Side-chain changes in a minibinder against 3-hydroxyanthranilate 3,4-dioxygenase

The target, bacterial 3-hydroxyanthranilate 3,4-dioxygenase: MLKPLDFQKWIEEHRHLLKPPVGNAQIWQDTDFIVTVVGGPNRRTDYHDDPYEEFFYQMKGDAFLNVMENGKPGRFDLKEGAIFLMPPHVRHSPQRPEAGSVCLVIERTRPEGVKDGFEWYCQKCHSLLHRVEVQLRSIVKDLPPLFEQFYASKALRTCAECGAVHPGKE

The starting design, a helical minibinder of 84 residues: GRGEYRRIVQALIDELRALLEEAAALAEEVGLPELKARHQTYQEVYEDIKNSEELHRLPFQEFVKMIKGVIKLAEELIADLRAQ

In silico complex, binder last:
Amino acid sequence: MLKPLDFQKWIEEHRHLLKPPVGNAQIWQDTDFIVTVVGGPNRRTDYHDDPYEEFFYQMKGDAFLNVMENGKPGRFDLKEGAIFLMPPHVRHSPQRPEAGSVCLVIERTRPEGVKDGFEWYCQKCHSLLHRVEVQLRSIVKDLPPLFEQFYASKALRTCAECGAVHPGKE
Amino acid sequence: GRGEYRRIVQALIDELRALLEEAAALAEEVGLPELKARHQTYQEVYEDIKNSEELHRLPFQEFVKMIKGVIKLAEELIADLRAQ
């Protein structure tokens, strides 16, 4: 049985992980809930297709979620103090511009056979450029090779509809 | 099967190559830096399509769509070059 922990003390003890190059820290391992504290700064170009809901509590500082739905870009601000429940399959790209920001993120562990998607969209015309699917077991191990494939390929990053070239990682 | 898919992909790659060769000649004649830059971008995309093992592992329909998209972009570049 895990004991209750002092959340604020835990955050202070792990603050060195809540910034680049790491950016986040998971509180418990091998659990049905994935409970992660996410810091900043961090910007990303990928959009996540999570088969389950994601809960956000923006505890300190401001962030926002870029979303993409039917070729239409959108944005949800996560002002300090906000909570938000992202529905399944909504393509979302968290942006965390502030150093020292703190967000609690809760996700569900994925059962075998239930895959996540990661996608990139043209920044000019918002056409889908590339989608990968993965049985997500470890963010640290599973994602970097898939993302590097996109970043390294001019063909994948060039929009077939309008010719604009996606910047890749940044 | 697989032989037919490879022939279709190769035919599209050959078509793209021919368009980019035509675009290269026109871009040199026209001499506009922005049109030369577009040609260089599509040439780099073509080299990636031709040489990348990872791209050749994409689902057939996805890879064909990519190549056809770049063919369309090359045709549009040629039209823009000829309009100068």
């Amino acid at each position: 049985m895990l004991k209750p922990l002092d959340f604020q003390k835990w955050i202070e003890e792990h603050r060195h992980l809540l910034k680049p190059p790491v950016g986040n820290a998971q509180i418990w391992q091998d659990t049905d809930f994935i409970v992660t504290v996410v810091g900043g700064p961090n910007r990303r170009t990928d959009y996540h297709d999570d088969p389950y809901e994601e809960f956000f509590y923006q505890m300190k500082g401001d962030a926002f979620l870029n979303v993409m739905e039917n070729g239409k870009p959108g944005r949800f601000d996560l002002k300090e103090g906000a909570i938000f429940l992202m529905p399944p399959h909504v393509r979302h790209s968290p942006q965390r511009p502030e150093a020292g920001s703190v967000c609690l993120v809760i996700e569900r562990t994925r059962p075998e056979g239930v895959k996540d998607g990661f996608e990139w969209y043209c920044q000019k015309c918002h056409s889908l450029l590339h989608r990968v699917e993965v049985q997500l077991r470890s963010i640290v191990k599973d994602l970097p090779p898939l993302f590097e494939q996109f970043y390294a390929s001019k063909a994948l990053r060039t929009c077939a509809e309008c010719g604009a070239v996606h910047p890749g990682k940044e | 099967g697989r032989g037919e898919y490879r022939r279709i992909v190769q035919a599209l790659i050959d078509e793209l190559r021919a368009l980019l060769e035509e675009a290269a000649a026109l871009a040199e004649e026209v001499g506009l830096p922005e049109l030369k830059a577009r040609h260089q971008t599509y040439q780099e995309v073509y080299e990636d399509i031709k040489n990348s093992e990872e791209l050749h592992r994409l689902p057939f329909q996805e890879f064909v769509k990519m190549i056809k998209g770049v063919i369309k972009l090359a045709e549009e570049l040629i039209a823009d070059l000829r309009a100068q």

The site lies near the C-terminal end of the target sequence. There the target presents Gln149, Lys154, Ala155 and Leu156 on helices, and Ser153, Thr158, Ala160 and Gly163 on loops. The binder meets this surface with its helices 2, 3 and 4. All structures and binding effects here are computed, not measured, and may be mistaken.

Each mutant is made from, and compared with, the best design so far, which we call the incumbent. The starting design is the first incumbent.

1. We begin with p.Met66Phe, in helix 4 of the binder, where methionine rests against the target's Ala155 and Leu156. In the event of this change, predicted affinity for the target falls sharply, and the incumbent stays. The mutant cannot be placed reliably on the target, so there are no new contacts to read. A plausible reason is that flexible methionine adapts to a space that a rigid ring cannot fit.

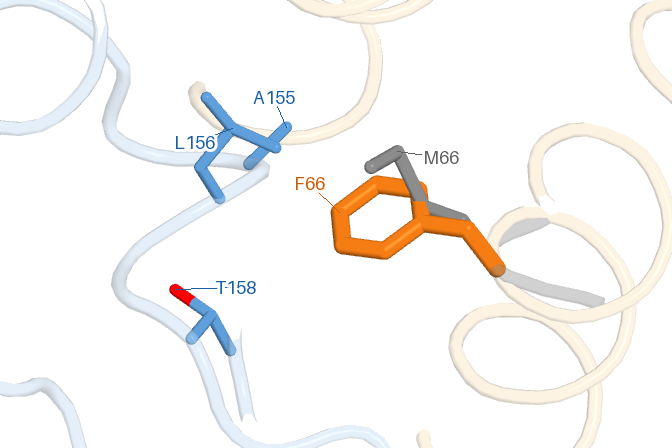
The change p.Met66Phe, laid onto the incumbent's pose, with the old side chain in gray, the new one in orange and the target's Ala155, Leu156 and Thr158 in blue. Only one of the repeated predictions is pictured each time, with dashes for its possible hydrogen bonds; the discussion ignores those that don't recur across predictions.

2. The change p.Leu55Tyr replaces a helix 3 leucine that lies against the target's Leu156. Under this change, the interface is predicted to become weaker, so leucine is kept. The binder adopts a different pose, with Tyr55 touching the target's His16. This suggests that the larger, more polar side chain does not fit the original leucine-to-leucine contact.

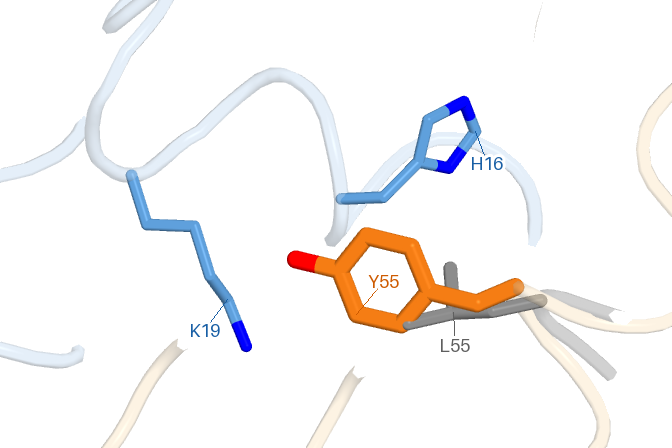
The change p.Leu55Tyr with target His16 and Lys19, the old binder laid onto the new pose.

3. In p.Leu73Thr, the binder exchanges a helix 4 leucine that covers the target's Ala160 and Gly163. The model output is severely impaired binding, and the incumbent stands. No dependable complex emerges. Alanine and glycine offer little side chain of their own, so the binder probably has to supply the reach and nonpolar surface, and threonine has less of both.

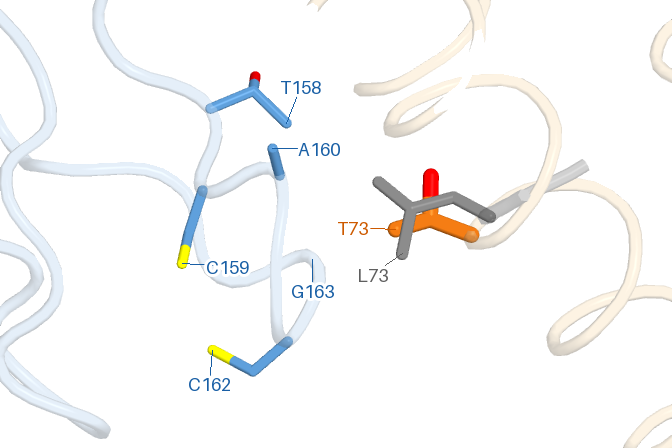
The change p.Leu73Thr beside target Thr158, Cys159, Ala160, Cys162 and Gly163.

4. The change p.Glu54Asp shortens a helix 3 side chain that touches the target's Gln149. With this change, affinity is expected to increase, and the mutant becomes the incumbent. Asp54 keeps the negative charge and still touches Gln149, so the contacts do not explain the gain.

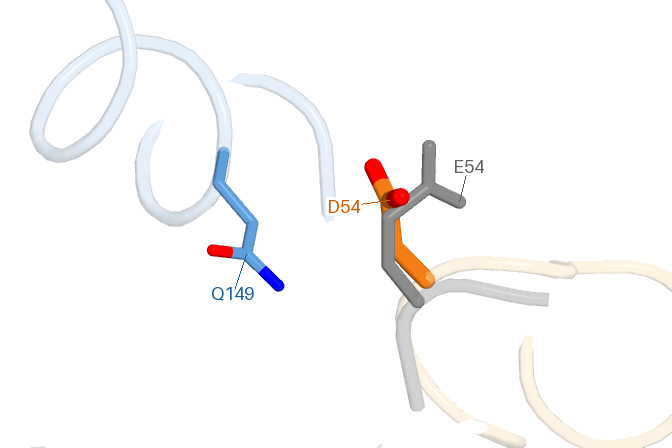
The change p.Glu54Asp beside target Gln149.

5. Next comes p.Asp54Arg + p.Gly69Phe. The binder's Asp54 meets the target's Gln149, while Gly69, in helix 4, only grazes the target's Ala160. Under this pair, the modelled interface becomes far weaker, and neither change is kept. The binder has no well-defined position. A ring in place of glycine may crowd the target loop, but we cannot separate that from the charge reversal at position 54.

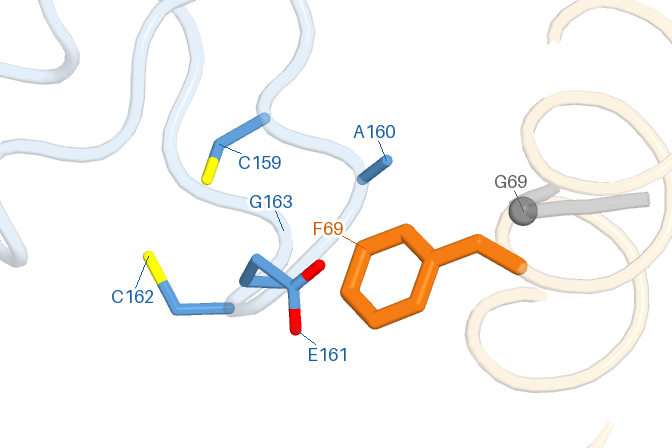
The change p.Gly69Phe beside target residues Cys159 to Gly163.

6. We return to p.Leu55Tyr, now in a binder carrying Asp54, with Leu55 still against the target's Leu156. The model reports greatly impaired binding, and the incumbent is unchanged. This time no trustworthy pose appears. Tyrosine fares poorly in both backgrounds, which supports the inference that this contact suits a compact aliphatic side chain.

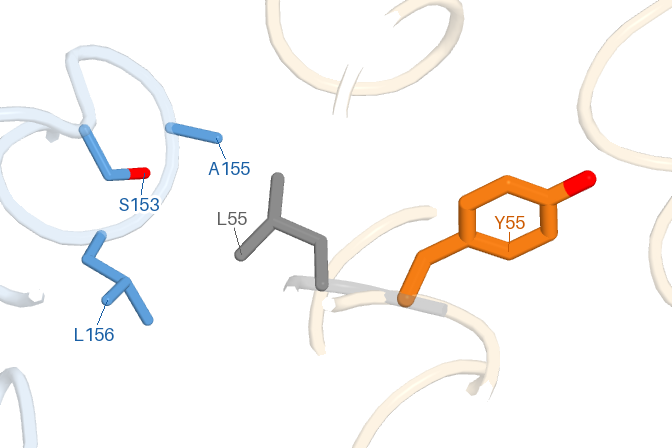
The change p.Leu55Tyr, laid onto the incumbent's pose, with target Ser153, Ala155 and Leu156.

7. The change p.Asp54Phe puts an aromatic ring in place of the carboxylate that touches the target's Gln149. In the event of this change, predicted affinity rises, and we have a new incumbent. Phe54 keeps the contact with Gln149 and also reaches the target's His130 and Leu156. The ring probably helps by burying a broader patch than either acidic residue covers.

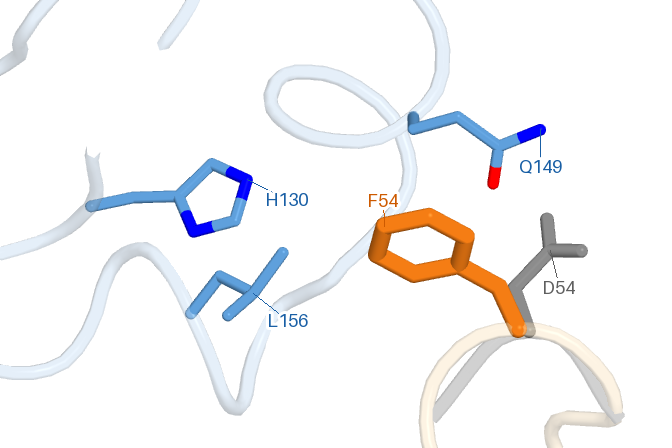
The change p.Asp54Phe with target His130, Gln149 and Leu156.

8. Both changes in p.Glu44Lys + p.Asp48Tyr lie in helix 2. The binder's Glu44 forms a salt bridge with the target's Lys154. Its Asp48 sits against the target's Ser153 and Ala155, and hydrogen-bonds to Ser153 and to the backbone of Lys154 and Ala155. Under these changes, the interface is expected to become much weaker, and both are dropped. The model cannot settle on a complex. Lysine would face a like charge, and tyrosine is unlikely to reproduce the bonds of a small carboxylate, so either could be responsible.

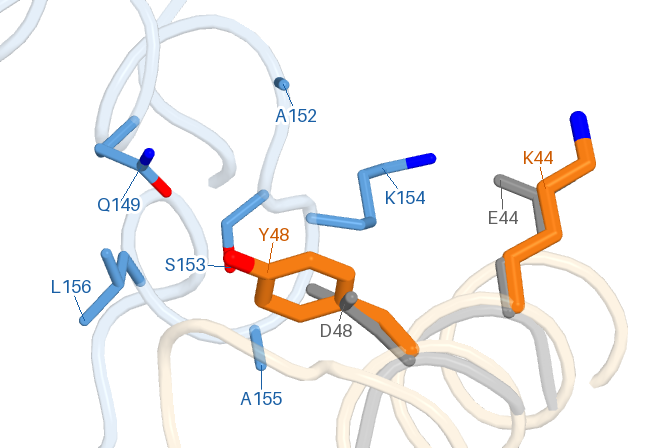
The changes p.Glu44Lys + p.Asp48Tyr, laid onto the incumbent's pose, with target Gln149 and Ala152 to Leu156.

9. Consider p.Val45Ile + p.Phe54Glu. Val45, in helix 2, nestles among the target's Lys154, Ala155 and Thr158, and Phe54 covers the target's His130, Gln149 and Leu156. The model output is badly impaired binding, so the incumbent remains. No reliable pose is found. Notice that restoring Glu54 leaves a binder differing from the starting design only by Ile45. Since the starting design has a defined interface, even one extra carbon at position 45 appears hard to accommodate.

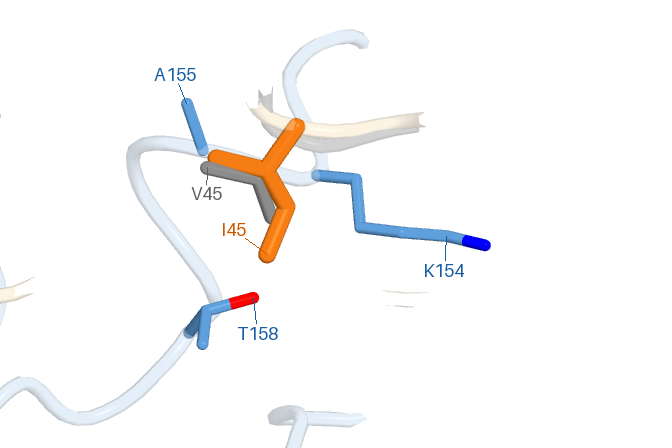
The change p.Val45Ile with target Lys154, Ala155 and Thr158.

10. In p.Glu44Lys + p.Ile49Ser, helix 2 exchanges the salt-bridge partner of the target's Lys154 and an isoleucine that just brushes the target's Ala155. With this pair, computed affinity drops steeply, and neither change is carried forward. The binder's placement is uncertain. Repulsion from Lys154 would fit both mutants containing Lys44, although serine might also remove nonpolar support within the binder.

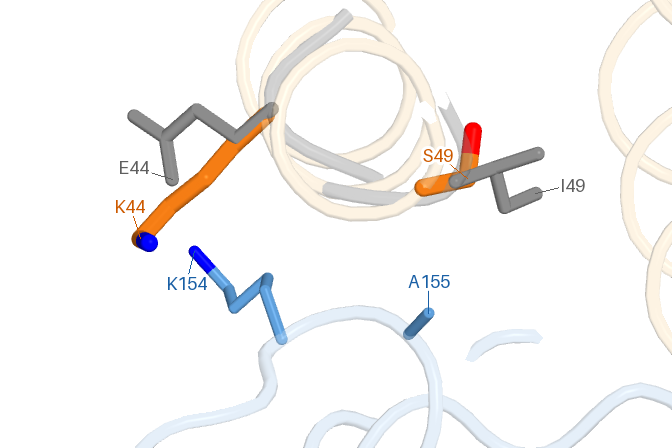
The changes p.Glu44Lys + p.Ile49Ser, laid onto the incumbent's pose, with target Lys154 and Ala155.

11. The pair p.Val70Ala + p.Glu75Arg alters two helix 4 residues that have no lasting contact with the target. Under these changes, the interface is predicted to become stronger, and this mutant takes over as incumbent. Neither new residue engages the target steadily. Elsewhere, the binder's Lys72 gains hydrogen bonds to the backbone of the target's Ala160 and Glu161, while its Met66 loses contact with the target's Ala155. The effect seems indirect, perhaps a small adjustment in how helix 4 sits, and cannot be assigned to either change alone.

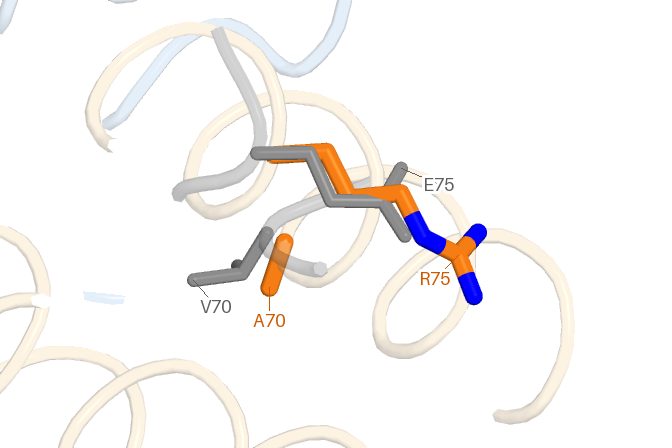
The changes p.Val70Ala + p.Glu75Arg, with no target residue near enough to be drawn.

12. In p.Val45His + p.Phe54His, histidine replaces both the valine against the target's Lys154, Ala155 and Thr158 and the ring against its His130, Gln149 and Leu156. The model gives strongly impaired binding, and the incumbent holds. There is no credible pose to inspect. Histidine is bulkier than valine and more polar than phenylalanine, so both positions may suffer.

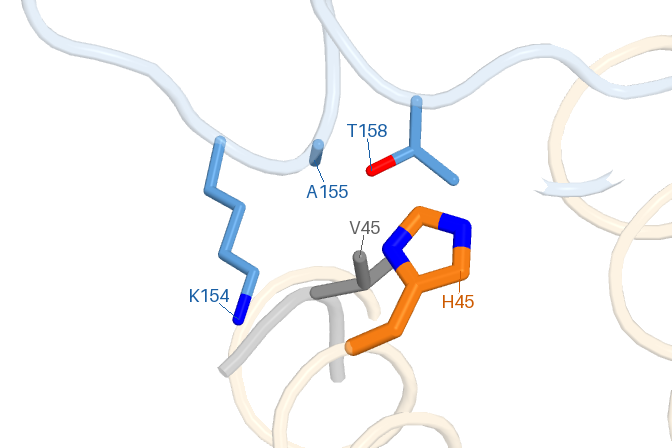
The change p.Val45His with target Lys154, Ala155 and Thr158.

13. The single change p.Val45Tyr acts on the same valine, with the same target neighbours. In the event of this change, affinity is expected to decrease greatly, so valine stays. Again the binder cannot be positioned with any certainty. Here the loss belongs to position 45 alone, and the likeliest explanation is too little room for a larger side chain.

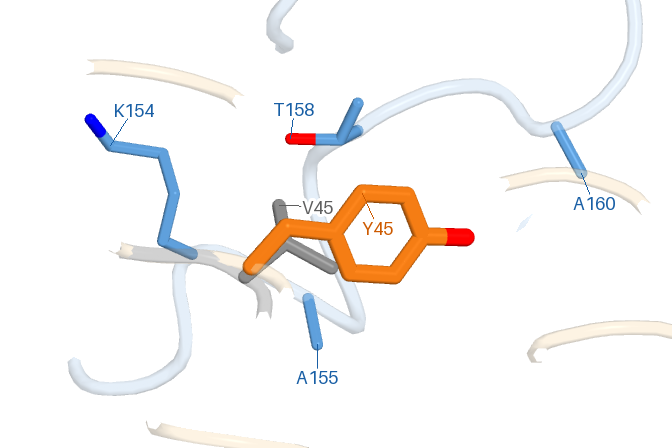
The change p.Val45Tyr with target Lys154, Ala155, Thr158 and Ala160.

14. Now take p.Tyr42Gln + p.Asp48Gln, in helix 2. Tyr42 lightly touches the target's Gly163, and Asp48 makes its hydrogen bonds along the target's Ser153 to Ala155. Under this pair, the computed interface becomes far weaker, and the mutant is set aside. Gln42 has no persistent target contact. Gln48 retains the hydrogen bonds but leans on Ser153 and Lys154 instead of Ser153 and Ala155. The binder's Glu62 gains a hydrogen bond to target His130, and its Met66 regains target Ala155, but its Val45 loses target Thr158 and its Leu73 loses target Ala160. The longer Gln48 or the missing ring may shift the binder, so preserving hydrogen bonds need not preserve the fit.

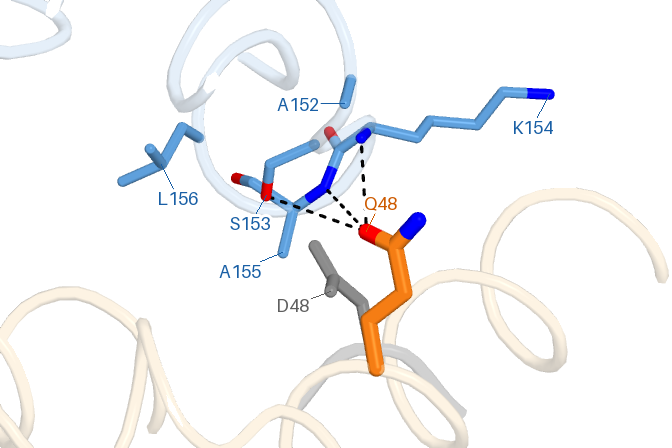
The change p.Asp48Gln beside target residues Ala152 to Leu156.

15. The pair p.Val45Leu + p.Leu55Pro alters the valine beside the target's Lys154, Ala155 and Thr158 and the leucine against its Leu156. The model output is heavily impaired binding, and the incumbent is retained. No convincing complex forms. Leucine may overfill position 45, while proline may distort helix 3 and forfeit the Leu156 contact. Their shares of the loss are unknown.

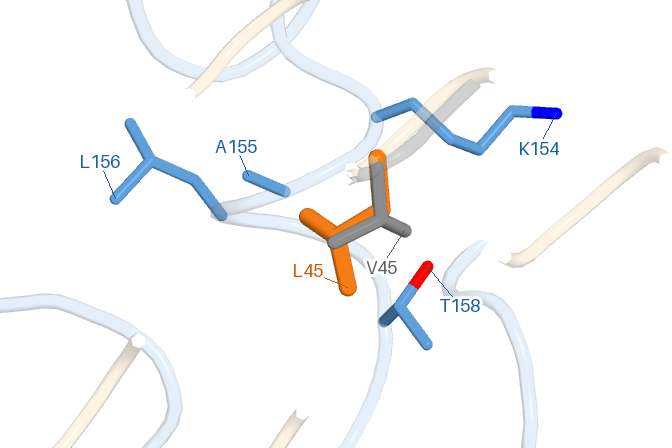
The change p.Val45Leu, laid onto the incumbent's pose, with target Lys154, Ala155, Leu156 and Thr158.

16. In p.Phe54Ala + p.Gly69Leu, the ring on the target's His130, Gln149 and Leu156 becomes a methyl group, and the glycine skimming its Ala160 gains a side chain. With these changes, predicted affinity falls a long way, and neither is adopted. The pose is unresolved. Alanine presumably gives up the ring's packing, and crowding at position 69 would agree with mutant 5, though neither mutant tests that position alone.

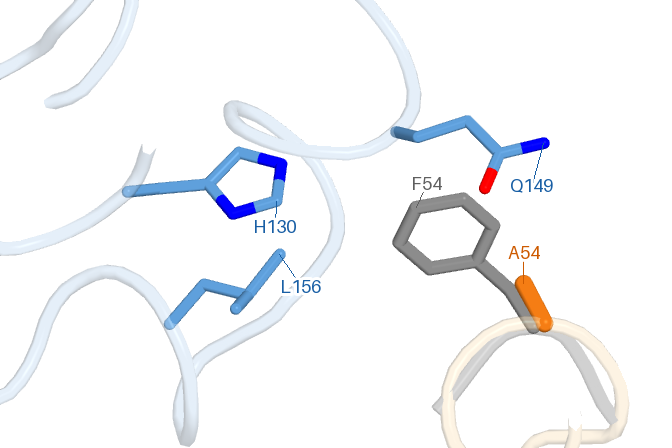
The change p.Phe54Ala, laid onto the incumbent's pose, with target His130, Gln149 and Leu156.

17. The pair p.Gly3Glu + p.Tyr5Arg adds charges to helix 1, at positions without a sustained target contact. Under these changes, the modelled interface becomes neither appreciably stronger nor weaker, and the incumbent stays. The new residues also make no regular contact, which probably accounts for the lack of effect.

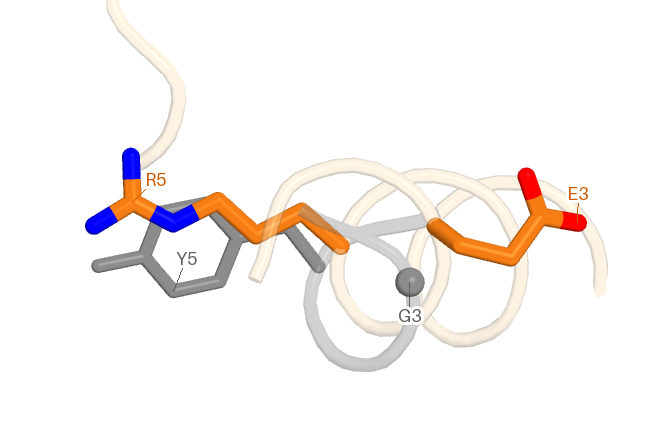
The changes p.Gly3Glu + p.Tyr5Arg, with no target residue within drawing distance.

The best design overall is mutant 11, which differs from the starting design by p.Glu54Phe + p.Val70Ala + p.Glu75Arg. Its predicted binding is far better than that of the start, and its interface is modelled with confidence.

Its sequence is: GRGEYRRIVQALIDELRALLEEAAALAEEVGLPELKARHQTYQEVYEDIKNSEFLHRLPFQEFVKMIKGAIKLARELIADLRAQ

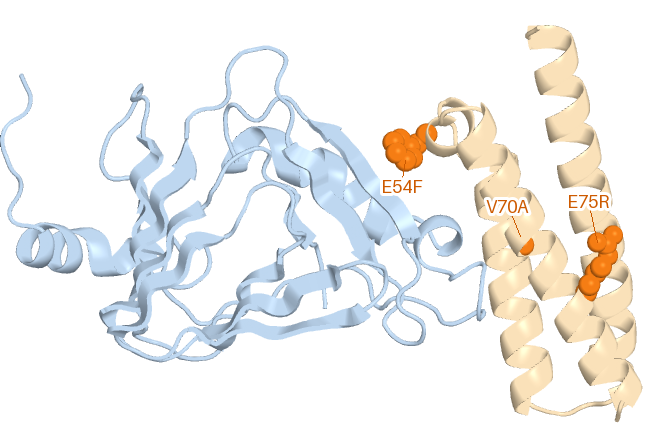
The whole final complex, with the target in pale blue, the binder in pale orange and the side chains that differ from the start as orange spheres.

What, then, does this target want from a binder? On helix 2, the predictions favor a small nonpolar residue flanked by acids. Glu44 pairs with the target's Lys154, Val45 fits against its Lys154, Ala155 and Thr158, and the short Asp48 bonds to its Ser153 and the adjoining backbone. The case for valine is the most direct, since the acids are only changed alongside other residues.

On helices 3 and 4, the predictions favor nonpolar cover around the target's Leu156, supplied by aromatic Phe54, aliphatic Leu55 and flexible Met66. At the target loop from Ala160 to Gly163, they favor the reach of Leu73 and backbone hydrogen bonds from Lys72, which appear when the binder carries Ala70 and Arg75 together.

The predictions argue against enlarging the binder's Val45, and against tyrosine at position 55, phenylalanine at 66 and threonine at 73. Less certainly, because the evidence comes from paired changes, they also disfavor a positive charge at 44, a longer side chain at 48, proline at 55 and bulk at 69.